Nanobody mutations at the interface with a Chitinophaga GNAT acetyltransferase domain protein

Target, an acetyltransferase (GNAT) domain-containing protein from Chitinophaga: MKVLFETARLQVRTLAATDDAFILELLNTPSWLQYIGDRQIRTLADAQRYIMNNLLRLYAEQGYGAWVAVLKETGNAIGICGLFKRKYLDQPDIGFAFLPQAEGLGYGYEAATGTVEYSRQNFPFPACLPLHSQIITALYVC

Starting nanobody: QVQLVESGGGLVQVGGSLRLSCVVSGSVSDDYDIGWYRQAPGKRREMVADIVNQLFIFYAGSVKGRFTISRDNAKKTSYLQMNNVKPEDTGVYYCRLDDGGDYWGQGTQVTVSS

The two are predicted to dock like this:
């Protein structure tokens, strides 16, 4: 488990197998099941296997992936954010997802902003991305 | 072998709504990315919406707030709900699946009329 960066309210770190309870909760929220998909992760053991076999493997394969956003005030994991390479698009994109009780408080934007800054300093990004081609494109800078 | 079948395209008036479906069949686990792309006449195919690693949803800026992607793993189906459509939404809509391979549907035509 490694801390990558901090924002005003958030500490962003790598996933660890001990994030099983948080991952189990996040992947079973109603909006997750409705829109993102149901991976049928039902137990802590299921979540731990998913972390180890799928999420941590991305770090080894590409050097980035899903990171945990921790609220500094409480020490609790409240969401994920990170970089994801899409094969059809020849450049990574920024994603985030937060627990329902953490939505609407600006954490997603804060995490995305910090992720852009961290990534610019730590990874070779391709040329400037067109502003209109990204969901959070206003934050992408060269 | 993976097969993707889009449906739900057609004629829709400006400001209207349309729901596209993409049914996935063949030998595939649920461990794939799935998304919707579109191509207008004379233009390059562009991403409309993607579900990546079953963790994140991405939208093109031109459709954010109007279109909603979802997936139902039990039905092996992805949906694109298109609301408040505009003339620039006219084009052929393709479903794309990425499981390490790269698969495309045949496309479904959406035509927005005034």

The site combines a hydrophobic surface around target W32, Y35, I36 and F84 with charged R39, R86 and D93 and a loop bearing Y88. The nanobody engages it mainly through CDR2, supported by CDR1, CDR3 and framework residues. Numbering is sequential along each chain and follows no antibody scheme. All structures here are computed, so every effect on binding is a prediction and not a measurement.

The first variant, F58K, replaces a CDR2 phenylalanine lying against target D93, I94 and G95. Predicted binding is greatly improved, and this becomes the current lead. The pose shifts, and K58 forms a salt bridge with target D93 and touches H132. Pairing with the carboxylate probably outweighs repulsion from nearby target R86.

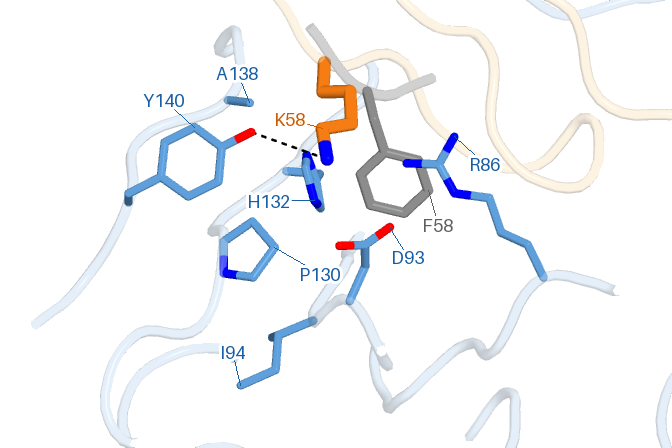
F58K near target R86, D93 and H132, with the old side chain gray, the new one orange and target residues blue. Only one of the repeated predictions is pictured each time, with dashes for its possible hydrogen bonds; a bond that most other predictions lack is treated as absent in the text.

D33Y/I51V changes a CDR1 aspartate that grazes target R86 and a CDR2 isoleucine resting on target I36. The pair comes out far behind in the prediction. No reliable pose emerges, so contacts cannot explain the loss.

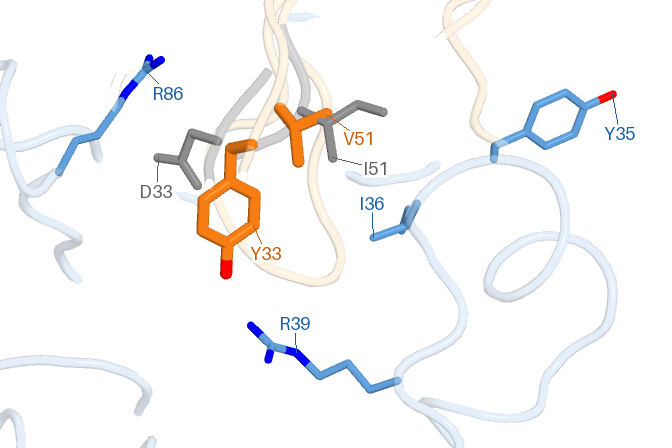
D33Y/I51V overlaid on the lead's pose, with target Y35, I36 and R86.

In N53E/K58E, glutamates replace an asparagine with a backbone hydrogen bond to target R39 and the lysine paired with target D93. This is computed to be strongly unfavorable. In a shifted pose, E53 touches target L58, while E58 pairs with target R86 but sits close to D93. That repulsion may contribute, as may the lost backbone hydrogen bond between framework R71 and target Y35.

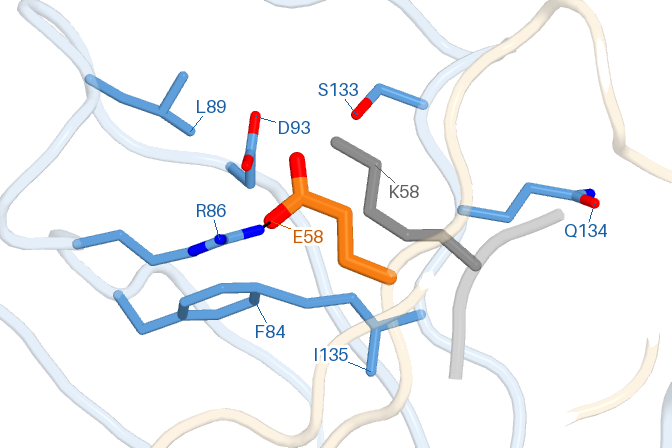
K58E beside target R86, L89 and D93.

Q54L/K58F alters a glutamine lying against target R39 and returns the partner of target D93 to phenylalanine. It scores far below the current lead and cannot be placed with confidence. Losing the salt bridge is a likely cause, although Q54L may add to it.

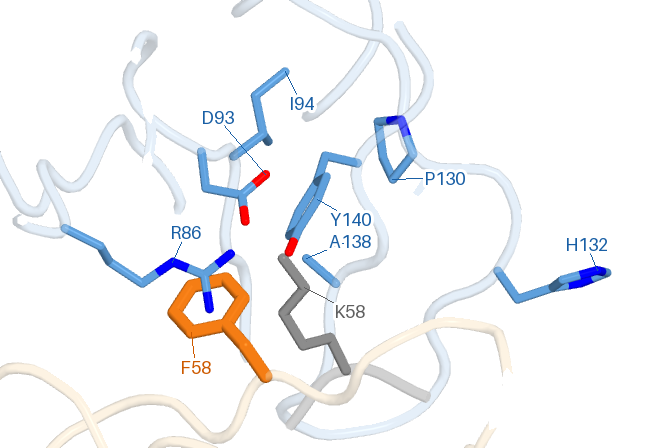
K58F with target R86, D93 and H132.

N53L/F56Y changes the asparagine at target R39 and a CDR2 ring contacting target F84, D93, G95 and H132. The pair is predicted to stabilize the complex, and both mutations join K58 in the lead. L53 keeps the backbone hydrogen bond and reaches target F84. Y56 gives up target H132 but keeps its other contacts and hydrogen bonds to D93, while CDR3 gains polar contacts with target K87. Added nonpolar packing and the new hydroxyl may both help, but their effects are not separated.

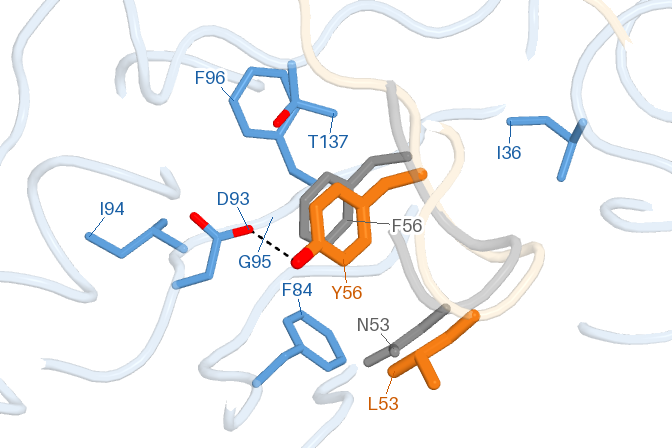
N53L/F56Y among target I36, F84, D93 and G95.

Q54L/Y56V removes the amide beside target R39 and the tyrosine spanning target F84, D93 and G95. Predicted binding is sharply reduced, with no dependable pose. Valine offers neither a broad ring nor a hydroxyl, which may matter, though Q54L could share the blame.

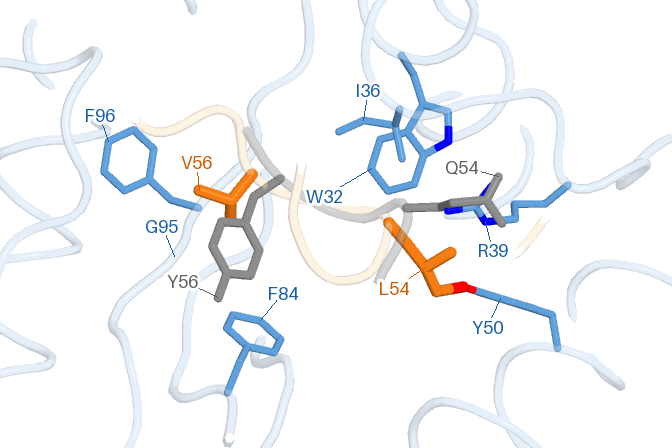
Q54L/Y56V with target R39, F84 and G95.

D50Y/G100Q replaces a CDR2 aspartate salt-bridged to target R86 and a CDR3 glycine with a backbone hydrogen bond to target K87. The variant comes out ahead in the prediction, and both mutations are carried forward. Binder Y50 rests against target Y88, whereas Q100 only brushes target K87, which also loses its salt bridge to binder D98. Binder D33 now hydrogen bonds to target Y88 and pairs with R86. The fuller enclosure of Y88 plausibly explains the gain, although neither mutation is tested alone.

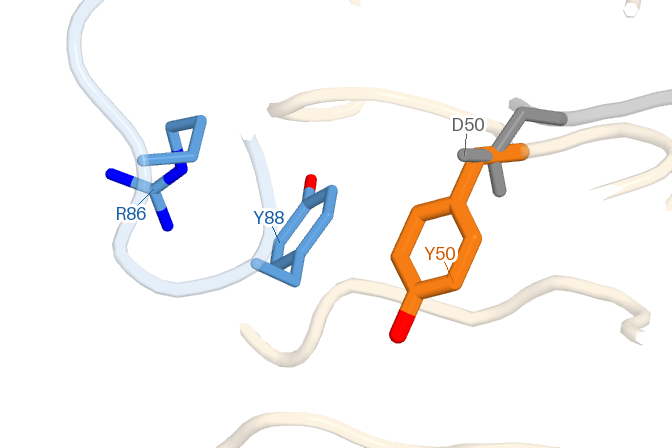
D50Y beside target R86 and Y88.

D30E/D33S changes two CDR1 aspartates, the first in marginal contact with target R39 and the second engaging target R86 and Y88. It is predicted to destabilize the complex severely, and the pose is uncertain. Serine cannot form the salt bridge to R86, which makes D33S the likelier cause.

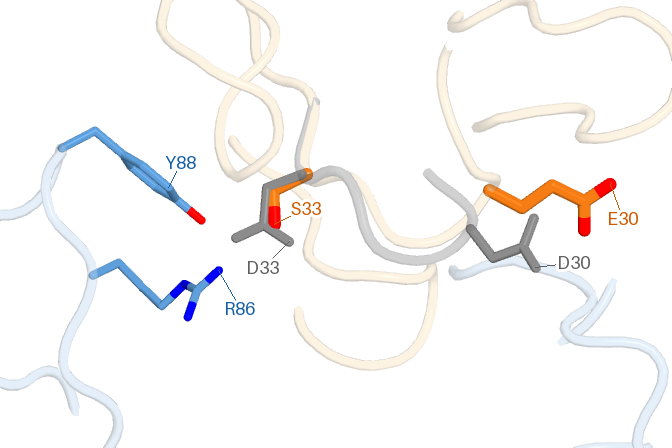
D30E/D33S overlaid on the lead's pose, with target R86 and Y88.

D33N/D98N puts amides in place of the same D33 and of a CDR3 aspartate touching target Y88. This variant scores far below the current lead and yields no trustworthy pose. Asparagine nearly matches aspartate in size, so the result suggests that negative charge matters at one or both positions.

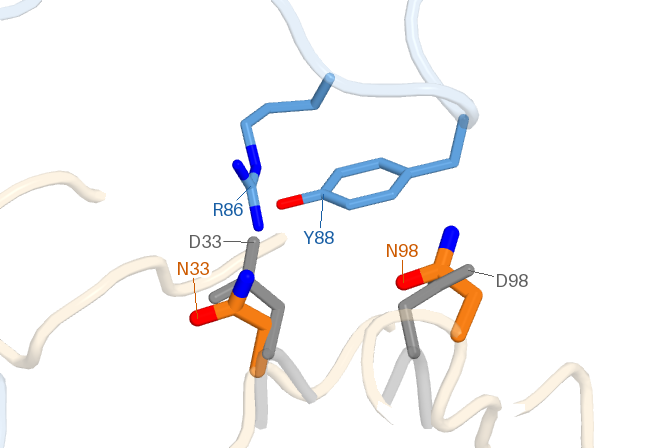
D33N/D98N superimposed on the lead's pose, near target R86 and Y88.

Y56K substitutes lysine for the ring that lies on target F84 and G95 and hydrogen bonds to D93. The mutation is computed to be highly unfavorable, leaving no reliable placement. Although lysine could in principle pair with target D93, charge apparently cannot replace aromatic packing here.

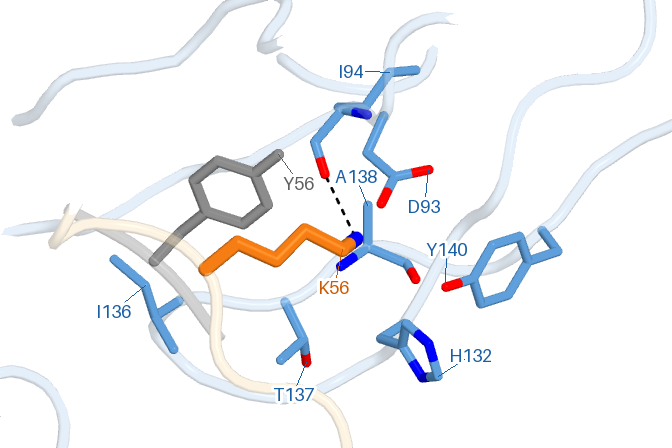
Y56K with target D93, I94 and H132.

In D31W/K58Y, aromatics replace an aspartate bonded to target R39 and N54 and the lysine contacting target L89 and D93. Predicted binding is greatly reduced. The pose is unresolved, but neither new residue can form a salt bridge, which probably contributes.

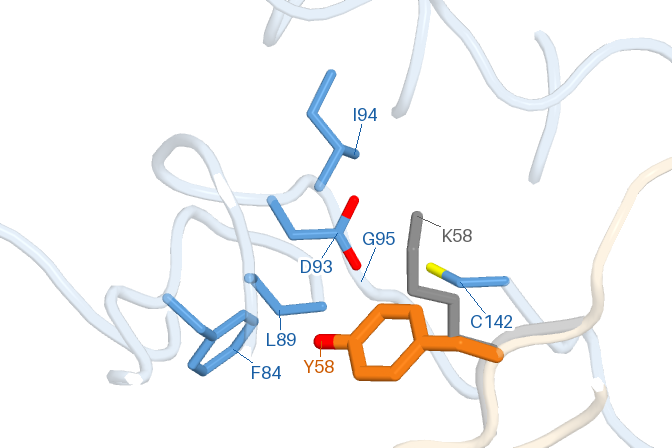
K58Y overlaid on the lead's pose, with target F84, L89 and D93.

Y50L/Y56Q exchanges two binder tyrosines, one against target Y88 and the other against target F84, D93 and G95. The variant falls far behind in the prediction and has no well-defined pose. Loss of flat aromatic surface at either position is a plausible reason.

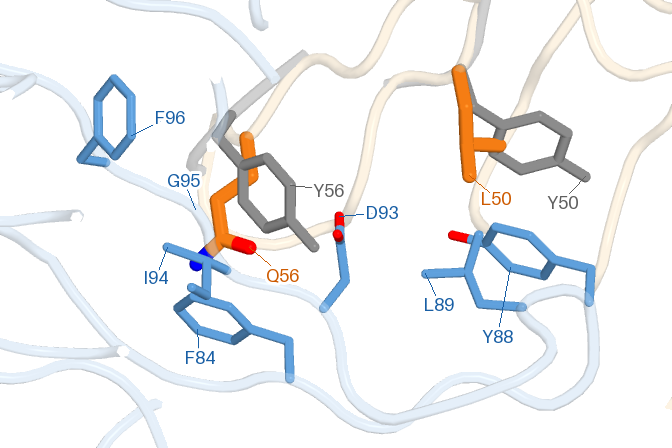
Y50L/Y56Q superimposed on the lead's pose, with target F84, Y88 and D93.

I51L moves a branch point in the side chain that meets target I36. It scores far below the current lead. L51 still touches that residue, but framework R71 loses its packing against target I36 and G37. Isoleucine's shape may support this neighboring patch, though such modest contact changes hardly explain so large a drop.

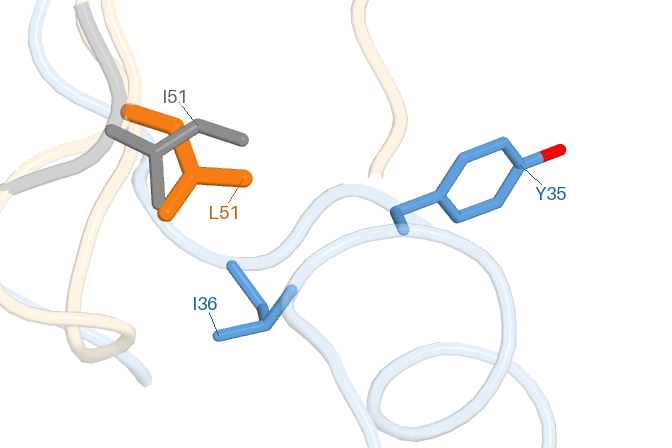
I51L beside target Y35 and I36.

L53W/Q54W enlarges the leucine contacting target R39, F84 and R86 and the glutamine alongside target R39. The pair is predicted to destabilize the complex strongly. Adjacent tryptophans may be too bulky for this stretch of CDR2, but without a credible pose that remains conjecture.

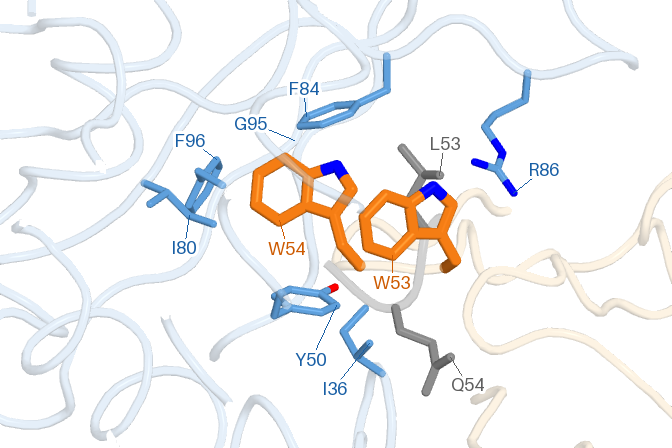
L53W/Q54W among target I36, F84 and R86.

Y50N/I51V shortens the binder side chains resting on target Y88 and I36, respectively. Predicted binding is much reduced. V51 keeps its contact, but N50 scarcely reaches target Y88, and binder D33 loses its bonds to target R86 and Y88. New hydrogen bonds from binder Q54 and R71 to the target backbone evidently do not compensate. The tyrosine may help organize the contacts around Y88, although I51V could also be costly.

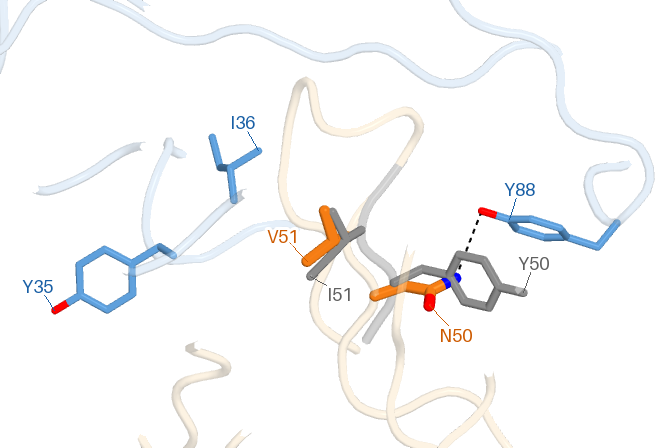
Y50N/I51V with target Y35, I36 and Y88.

The best design overall carries D50Y/N53L/F56Y/K58 together with G100Q, with K58 coming from the initial F58K mutation. It scores far above the starting nanobody, and its interface is predicted with confidence.

Final nanobody: QVQLVESGGGLVQVGGSLRLSCVVSGSVSDDYDIGWYRQAPGKRREMVAYIVLQLYIKYAGSVKGRFTISRDNAKKTSYLQMNNVKPEDTGVYYCRLDDQGDYWGQGTQVTVSS

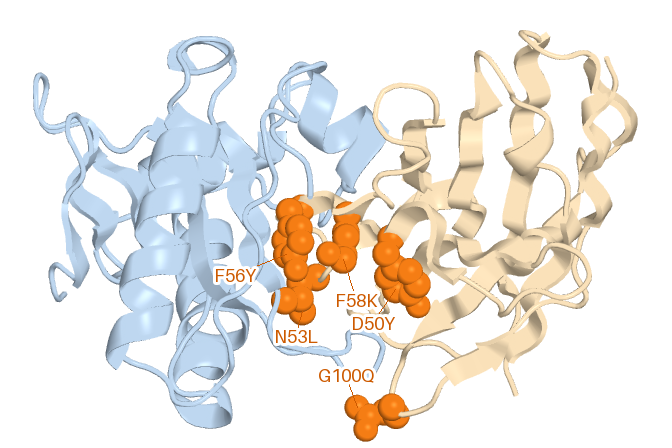
The whole final complex, with the target pale blue, the binder pale orange and side chains that differ from the start as orange spheres.

The predictions favor a binder with a largely hydrophobic CDR2 flanked by matched charges. Binder I51 and I57 cover target I36, while L53, L55 and an aromatic residue at 56, tyrosine in the best design, gather around target F84. Lysine at 58, paired with target D93, is the only gain traced to a single mutation. Binder D31 and D33 complement target R39 and R86, binder Y50 joins D33 and D98 around target Y88, and framework R71 bonds to the backbone of target Y35.

The predictions disfavor leucine at binder position 51 and lysine at 56, each tested alone. Paired mutations also argue, less directly, against neutralizing the aspartates at 31, 33 and 98, placing an acidic or aromatic residue at 58, shrinking Y50, I51 or Y56, replacing Q54 with leucine, or crowding 53 and 54 with tryptophan.